The target is a GLPGLI family protein from Chitinophaga.

Target sequence: MRTLYILIAVCLLGIQSLTAQQRFPSSGTITFEKTINMHAYINKRIKERPDDGMSKQFFESWRNSNPQFKRLNAKLSFAANRTLFTPMPDPGAQDFMSNSPGVYQANLIYTDLTTGLYTCQKQVYGDNMLINDTARAIQWKITSETREIAGYQCRRANAIVMDSIYVVAFYTDQIHVSGGPESFTGLPGMILGIALPHDNVTWFATNVDLTSVPATSIVPPKKGMPVTAAGMKEKIKSVWGNNGGSYIWWLLL

Starting nanobody, numbered sequentially along the chain: QVQLQESGGGLVQAGGSLRLSCAASGSTSNILATGWYRQAPGKEREFVATILRSGVTNYADSVKGRFTISRDNAKNTVYLQMNSLKPEDTAVYYCAVLTYSRRRGYRLDDYWGQGTQVTVSS

Predicted structure:
């Protein structure tokens, strides 16, 4: 009787081990929630400017009538070592903050992780630009810190991008794709969390759906004027002159 | 660029009423907020009232319940209805707008009118 229960328990543990072998997928869909601390973002922007006659009253009135946090969804589909990052529409696109690159950009980003090439459809001044270039080479420093995100054990990695933007990433080796939200790639597993601690924004996975997606659905966008990343930077500078320096990194992210 | 033209100032007895107007022209689609400010002789310019693009309003404590800011979007005009006027409301009243422009690197800029005199006699 007791020996039979032990044998049944060992067999059940073995069955669970066989089903656990299915936990290293290479295809699926991840929902990311982007969160912006809008009150902190605006306060930092006001403090970085000379005092003017209206900014304080505008901020206080806006802050009293608007939530502290703005949340936006985006979707990352992956198959065949390729990813497609798709932003969801911003329902508040008509307000002051919907036009700020630090809050919302409708970036549609295809990345081929085998070749290291990406295609990004980005809108600047209502014009679509189609960026084709090499994915940013991010110099990650992997740490021993861990955190659970969306049911996955993740490891923290840190980087500085574009010489000044601090990035904290959380990636899982339980998903064998070196992808992530937006343009963040290059860790030995899928990035499920990104924080820009000095820029009041995070992306965290809220759902991981490992149902296979057709590789034929993960294709580069085709809409927009073809440019390189450097070419787009020059076009942005031609419109803003030197004033674009404070915000150009958001458009290049 | 935004140009502002104030009108409606003048001389009024204490307890009386005035309605100030601020007509905006130029790049008015960039306006995030319109406000009224005042400056009495020998004093610093002070906030009176503001109306956001959303329609949200805010008032200085000294004018709450007496002054009302409103907007007519068809005319690009903001009004300040001033009731129960007191001699301490005597000042030059300035209209100002706060703008936000993608073409100026997502900057906040303000534009000011030249002012209109309000004098409240006792």
């Amino acid at each position: 009787m007791r020996t039979l229960y032990i044998l049944i328990a060992v067999c059940l543990l073995g069955i669970q081990s066989l089903t656990a072998q299915q936990r290293f997928p290479s295809s699926g869909t991840i929902t990311f929630e982007k969160t912006i601390n809008m009150h902190a973002y605006i306060n930092k922007r006001i403090k970085e400017r000379p005092d003017d006659g209206m900014s304080k009253q505008f901020f206080e009135s806006w802050r009293n009538s608007n939530p502290q946090f703005k949340r936006l969804n985006a979707k990352l589909s992956f198959a065949a070592n390729r990813t497609l990052f798709t932003p969801m529409p911003d329902p508040g696109a008509q307000d002051f903050m919907s036009n700020s690159p630090g809050v919302y950009q409708a970036n549609l980003i295809y990345t081929d992780l085998t070749t290291g090439l990406y295609t990004c459809q980005k809108q600047v001044y209502g014009d679509n630009m189609l960026i084709n270039d090499t994915a940013r080479a991010i110099q990650w420093k992997i740490t021993s810190e861990t955190r659970e995100i969306a049911g996955y054990q993740c490891r923290r990695a840190n980087a500085i991008v574009m010489d000044s933007i601090y990035v904290v990433a959380f990636y899982t080796d339980q998903i064998h794709v070196s992808g992530g939200p937006e343009s963040f790639t290059g860790l030995p597993g899928m990035i499920l969390g990104i924080a820009l601690p000095h820029d009041n924004v995070t992306w965290f996975a809220t759902n991981v759906d490992l149902t296979s997606v057709p590789a034929t659905s993960i294709v580069p966008p085709k809409k927009g004027m073809p440019v390189t990343a450097a070419g787009m930077k020059e076009k942005i500078k031609s419109v803003w002159g030197n004033n674009g320096g404070s915000y150009i990194w958001w458009l290049l992210l | 660029q935004v140009q502002l033209q104030e009108s409606g100032g003048g001389l009024v007895q204490a307890g009386g009423s005035l309605r100030l107007s601020c007509a905006a022209s130029g790049s008015t689609s960039n306006i995030l907020a319109t406000g009224w400010y005042r400056q009495a002789p020998g004093k610093e310019r002070e906030f009176v009232a503001t109306i956001l693009r959303s329609g949200v309003t805010n008032y200085a404590d000294s004018v709450k319940g007496r002054f009302t800011i409103s907007r007519d979007n068809a005319k690009n005009t903001v009004y300040l209805q001033m009731n129960s006027l007191k001699p301490e409301d005597t000042a030059v009243y300035y209209c100002a707008v706060l703008t936000y422009s993608r073409r100026r690197g997502y900057r906040l800029d303000d534009y000011w009118g030249q002012g209109t005199q309000v004098t409240v006699s006792s």

All the structures and effects that follow are computed predictions of the binding interface, not measurements.

Is binding to the target diminished in the R107->P design?

Result: Yes, it is predicted to be diminished. Binder R107, in CDR3, has no steady partner. Proline reaches target W240 and Y247, but the neighboring binder Y106 loses target P101. Proline's rigid backbone may bend the loop unfavorably. The starting nanobody stays.

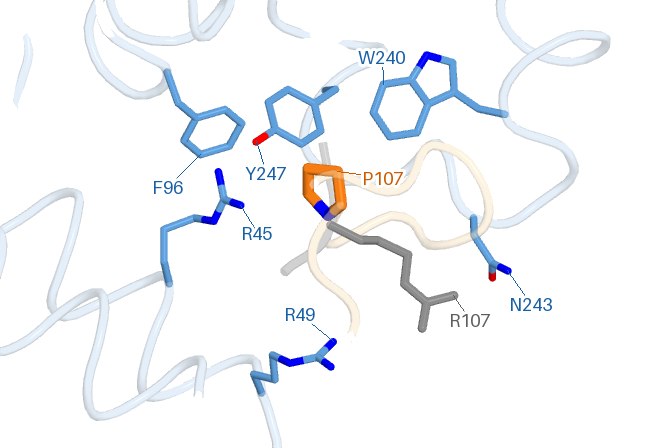
R107->P near target W240 and Y247, with the old side chain gray, the new one orange and target residues blue. Throughout, dashed lines are the polar contacts of just the one model drawn; the text follows the consensus of the predictions, so the two can differ.

How does G35->R/R103->N rate for affinity: positive, negative or null?

Result: Strongly negative, by prediction. Binder G35 in CDR1 only grazes target M54, and R103 in CDR3 grazes target Y125 and W240. The mutant cannot be placed confidently on the target, so there are no new contacts to interpret, and this design cannot separate the two mutations. Both are dropped.

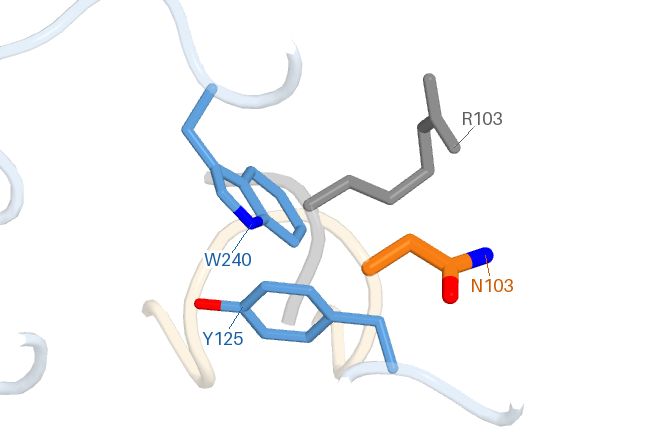
R103->N with target Y125 and W240.

Is binding impaired by L98->M/G105->Q?

Result: No, predicted binding is preserved. In CDR3, methionine keeps leucine's contacts with target M54 and F58 and adds S55, while glutamine rests against target W240, which glycine only brushed. Hydrogen bonds also appear from binder Y37 to target Q57 and from binder D110 to the target M54 backbone. These extra contacts bring no clear gain, so we keep the starting nanobody.

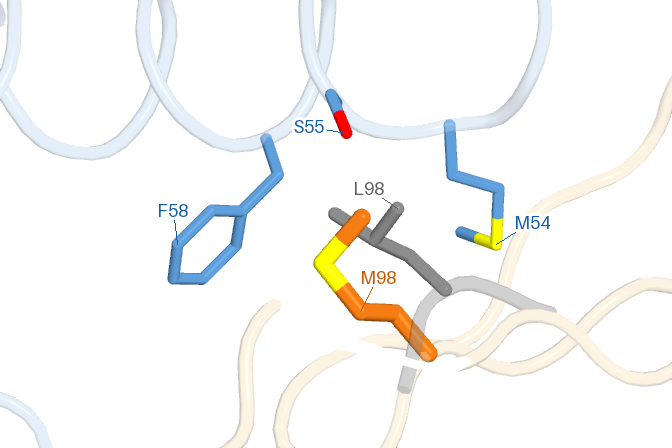
L98->M with target M54, S55 and F58.

Could G35->V weaken the interaction with the target?

Result: Yes, it is predicted to weaken it greatly. Valine replaces the glycine near target M54, and again no reliable binding arrangement emerges. This time position 35 alone is responsible. With both valine and arginine faring badly, there may be no room for a side chain here. Glycine stays.

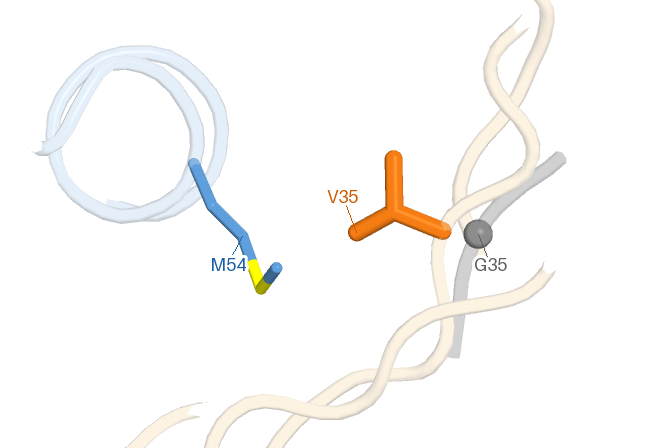
G35->V with target M54.

Does T50->F improve complementarity at the interface?

Result: No, modelled binding is about unchanged. Binder T50 in CDR2 makes only glancing contact with target M54 and S61, whereas phenylalanine lies against target M54, Q57 and F58. The ring seems to fit, but the contacts do not explain why it earns nothing. It is not kept.

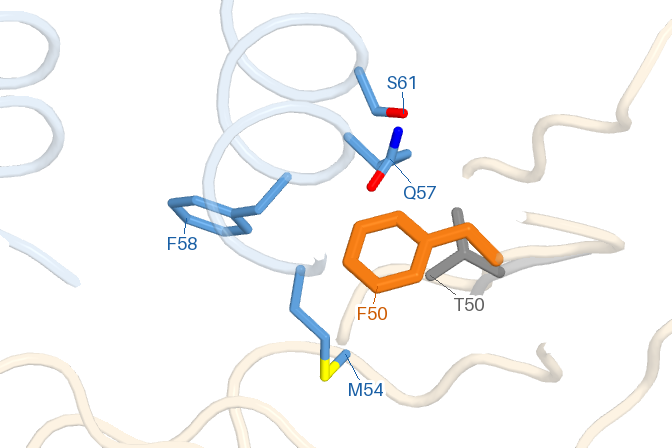
T50->F with target M54, Q57, F58 and S61.

Is binding diminished in the A33->F design?

Result: No, it is predicted to be enhanced. Binder A33 in CDR1 touches only target F58. Phenylalanine extends across M54, Q57 and F58 on that helix, and binder Y37 gains a hydrogen bond to target Q57. The ring probably buries greasy surface that alanine leaves uncovered. The same target residues gave no gain from position 50, so placement seems to matter. This becomes the best design so far.

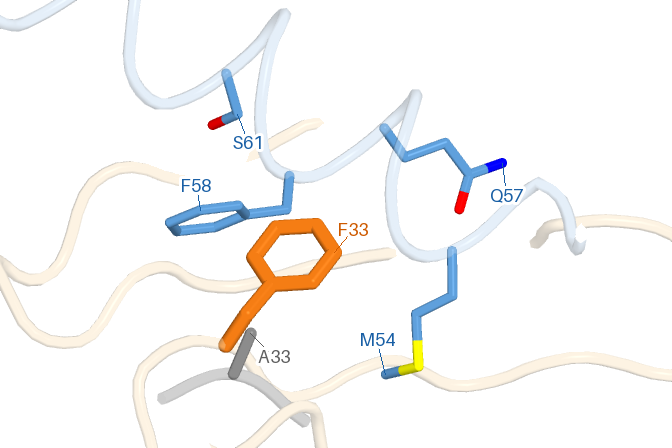
A33->F with target M54, Q57, F58 and S61.

Would you rate V97->R as positive, negative or null for affinity?

Result: Negative, with a large predicted loss. At this CDR3 position, valine and arginine alike hardly reach target M54, and binder N58 even gains a hydrogen bond to target S61. The contacts do not explain the loss; perhaps valine supports the base of the loop in a way a long, charged side chain cannot. V97 stays.

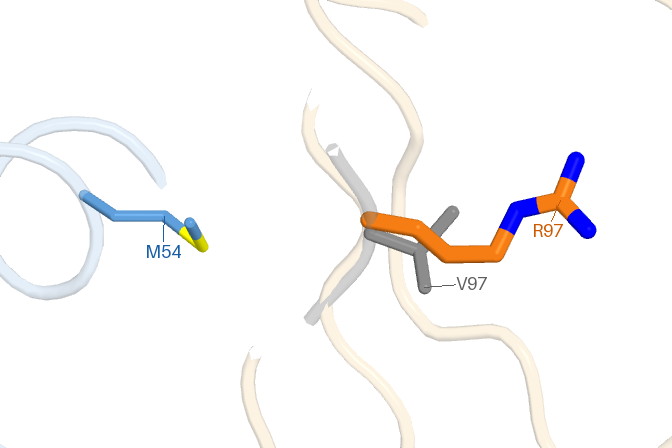
V97->R with target M54.

Does Y100->M/R103->F impair binding?

Result: Not at all; predicted binding is enhanced. In CDR3, methionine keeps tyrosine's contacts with target F96 and M97 but gives up its hydrogen bond to target S100. Phenylalanine settles against target Y125, where arginine only skimmed W240. Binder R104 now meets target N243, and hydrogen bonds form from the binder R102 backbone to target W240 and from binder N58 to target S61.

Both new side chains plausibly suit their hydrophobic partners, though neither can take the credit alone. Both join F33 in the best design so far.

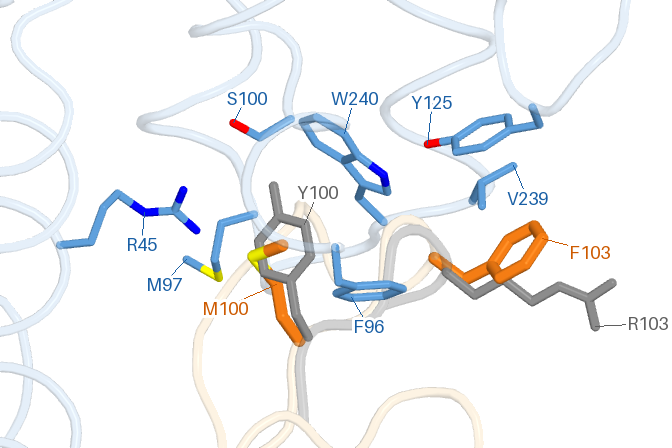
Y100->M/R103->F with target F96, M97, S100, Y125 and W240.

Could R107->Q weaken the interaction?

Result: Unlikely; it is expected to stay similar. Binder R107 now contacts and hydrogen-bonds to target N243. Glutamine does likewise and also bonds to the target G244 backbone, while binder L108 loses target R45 and binder D110 loses target M54. A neutral polar group seems to serve as well as a charged one. The mutation is not carried forward.

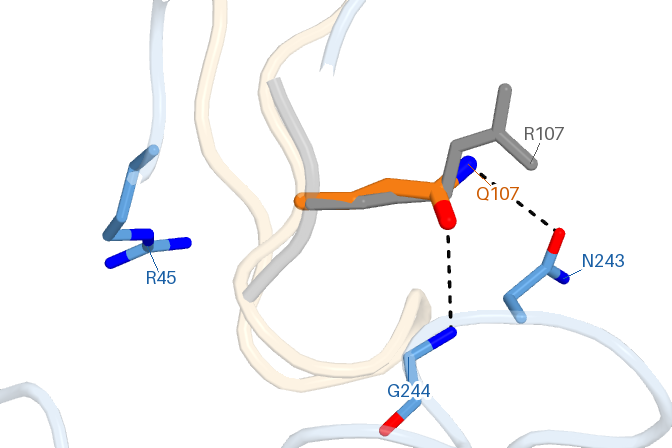
R107->Q with target R45, N243 and G244.

Does Y106->L improve the fit to the target?

Result: No, predicted binding worsens sharply. Binder Y106 in CDR3 lies against target S100, P101 and W240, and its backbone hydrogen-bonds to target R45. Leucine touches R45 and P101 but loses the rest, and binder R104 and R107 lose their packing against target N243. The broad ring probably anchors this stretch of loop. Tyrosine stays.

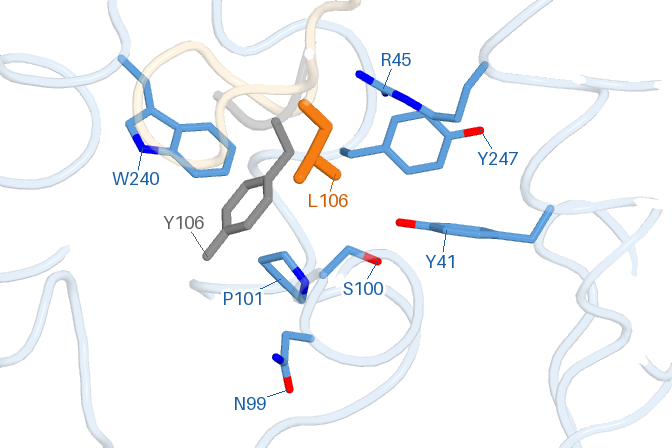
Y106->L with target R45, S100, P101 and W240.

Is binding diminished in the D110->S design?

Result: No, it is predicted to be about the same. Binder D110 in CDR3 forms a salt bridge with target R49 but sits near the like-charged target D52. Serine hydrogen-bonds to both and keeps the contact with target M54. Losing an attraction and relieving a repulsion may cancel out. We keep D110.

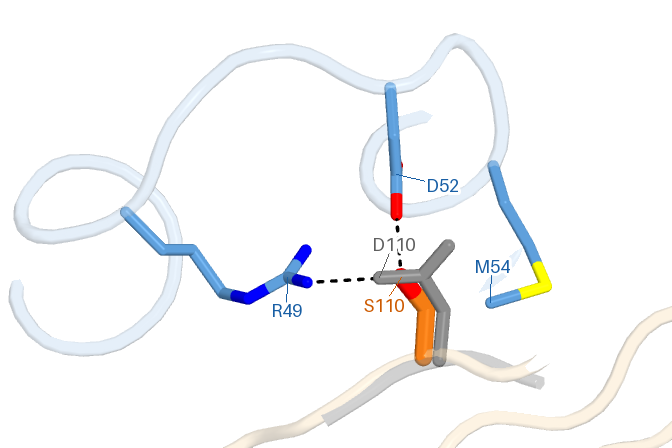
D110->S with target R49, D52 and M54.

Is L108->N positive, negative or null for affinity?

Result: Negative, according to the prediction. Binder L108 in CDR3 leans on target R45 and R49, with a backbone hydrogen bond to R49. Asparagine holds no steady contact, and the nanobody shifts. Binder M100 loses target M97, and binder F103 loses target Y125. Binder R102 trades its bond to target W240 for one to the I46 backbone, landing beside the like-charged R49. Leucine probably suits the greasy stems of the target arginines better than a short amide does, and it stays.

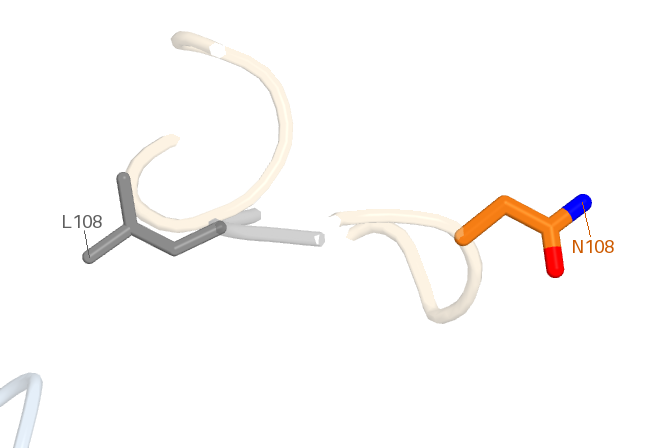
L108->N, with the old binder laid onto the new pose and no target residue close enough to draw.

Is binding impaired by L32->F?

Result: No, it is predicted to be enhanced. At this CDR1 position, leucine and phenylalanine touch the same target residues: F58, F96 and M97. The larger, flat ring presumably fills this aromatic, hydrophobic patch more snugly. F32 joins the best design so far.

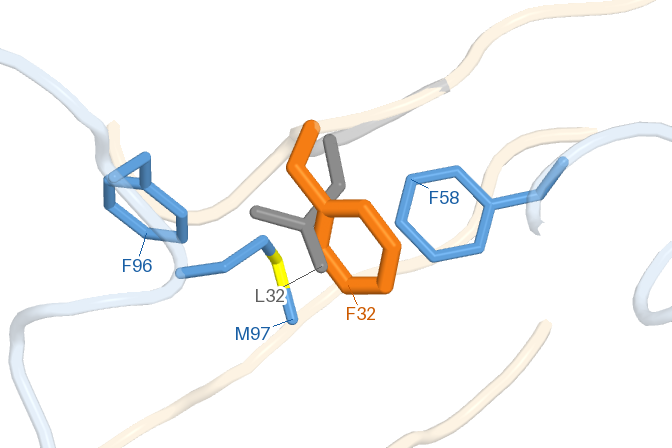
L32->F with target F58, F96 and M97.

Could G105->W/L108->M weaken the interaction?

Result: Yes, the predicted weakening is large. Binder G105 has only marginal contacts, whereas tryptophan spreads across target S100, P101, W240, Y247 and L251. Methionine keeps leucine's hold on target R49 and swaps R45 for I46. The backbone hydrogen bond to target R45 passes from binder Y106 to W105, binder R102 loses its bond to target W240, and binder R104 loses target N243. Tryptophan may displace Y106, although the two mutations cannot be judged separately. Neither is kept.

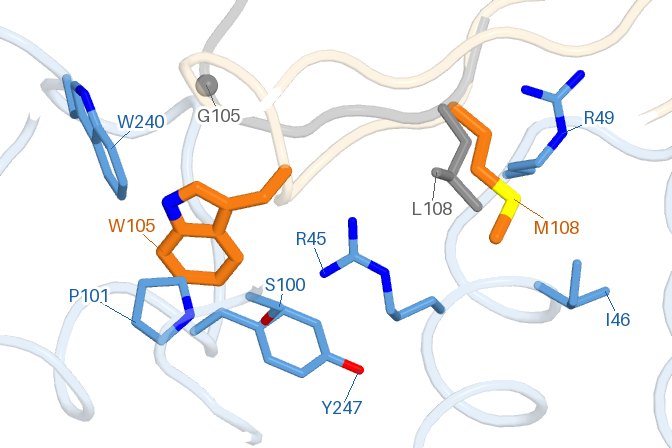
G105->W/L108->M with target R45, I46, R49, P101, W240 and Y247, the old binder laid onto the new pose.

With F32 in place, does Y106->L improve complementarity?

Result: No, modelled binding again worsens greatly. Tyrosine contacts target N99, S100, P101 and W240, while leucine sits against target Y41, R45, M97 and S100, without the backbone bond to R45. Binder R53 loses target F96, and binder R102 and R107 lose their hydrogen bonds to target W240 and N243. Hydrophobicity alone seems insufficient here, and Y106 stays.

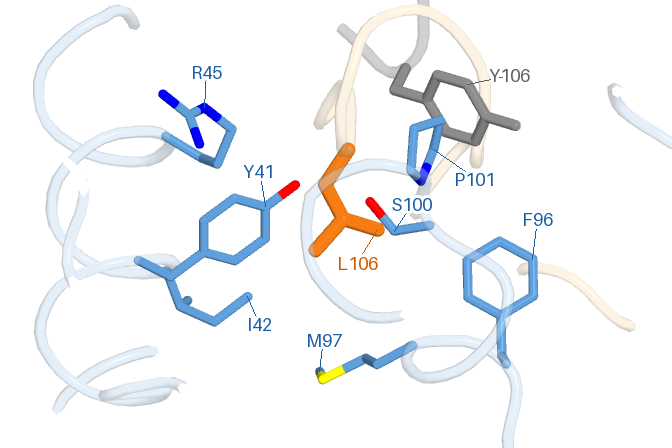
Y106->L with target Y41, R45, M97, S100 and P101.

Is binding diminished in the G105->R/R107->G design?

Result: Yes, severely, by prediction. Arginine at 105 only skims target W240 and N243, and glycine at 107 gives up the hydrogen bond and packing with N243. Binder R102 loses target Y125 and W240, and binder L108 loses target R45. Moving the glycine may reshape CDR3, but either mutation could be responsible. Both are dropped.

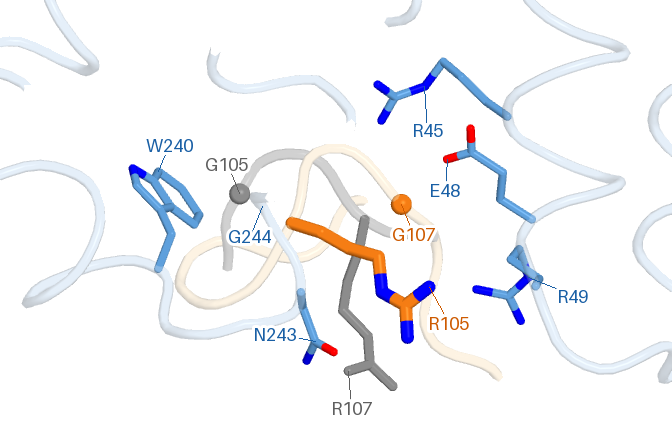
G105->R/R107->G with target R45, R49, W240 and N243.

The best design overall carries L32->F/A33->F/Y100->M/R103->F. It is predicted to bind far better than the starting nanobody, with a confidently modelled interface.

Final sequence: QVQLQESGGGLVQAGGSLRLSCAASGSTSNIFFTGWYRQAPGKEREFVATILRSGVTNYADSVKGRFTISRDNAKNTVYLQMNSLKPEDTAVYYCAVLTMSRFRGYRLDDYWGQGTQVTVSS

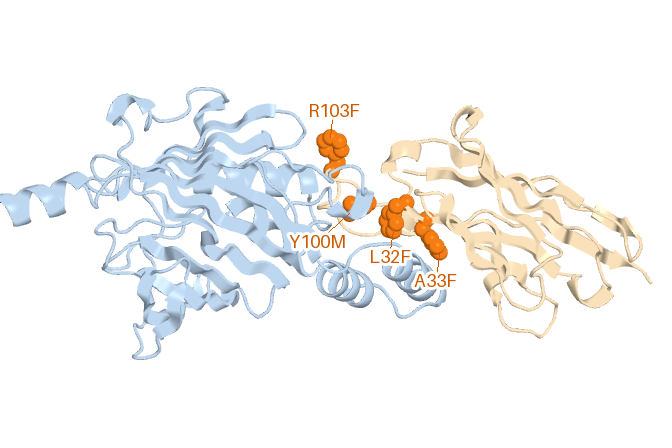
The whole final complex, with the target pale blue, the binder pale orange and side chains that differ from the start as orange spheres.

So what does this target want from a binder? The predictions favor hydrophobic cover over target M54, F58, F96 and M97, with phenylalanines at binder positions 32 and 33, supported by L52 and L98. They favor M100 and F103 as a pair, with F103 against target Y125. Binder Y37 and N58 add hydrogen bonds to target Q57 and S61.

In CDR3, they favor tyrosine at 106, against target N99 to P101 and W240, and leucine at 108, along target R45 and R49. Position 107 accepts arginine or glutamine facing target N243, and position 110 accepts aspartate or serine beside target R49.

The predictions argue against replacing binder G35, and against arginine at 97, leucine at 106, proline at 107 and asparagine at 108. Tryptophan and arginine at 105 are suspect, though each came with a second mutation. Added contacts are poor compensation when CDR3 loses its hold on target R45, W240 and N243.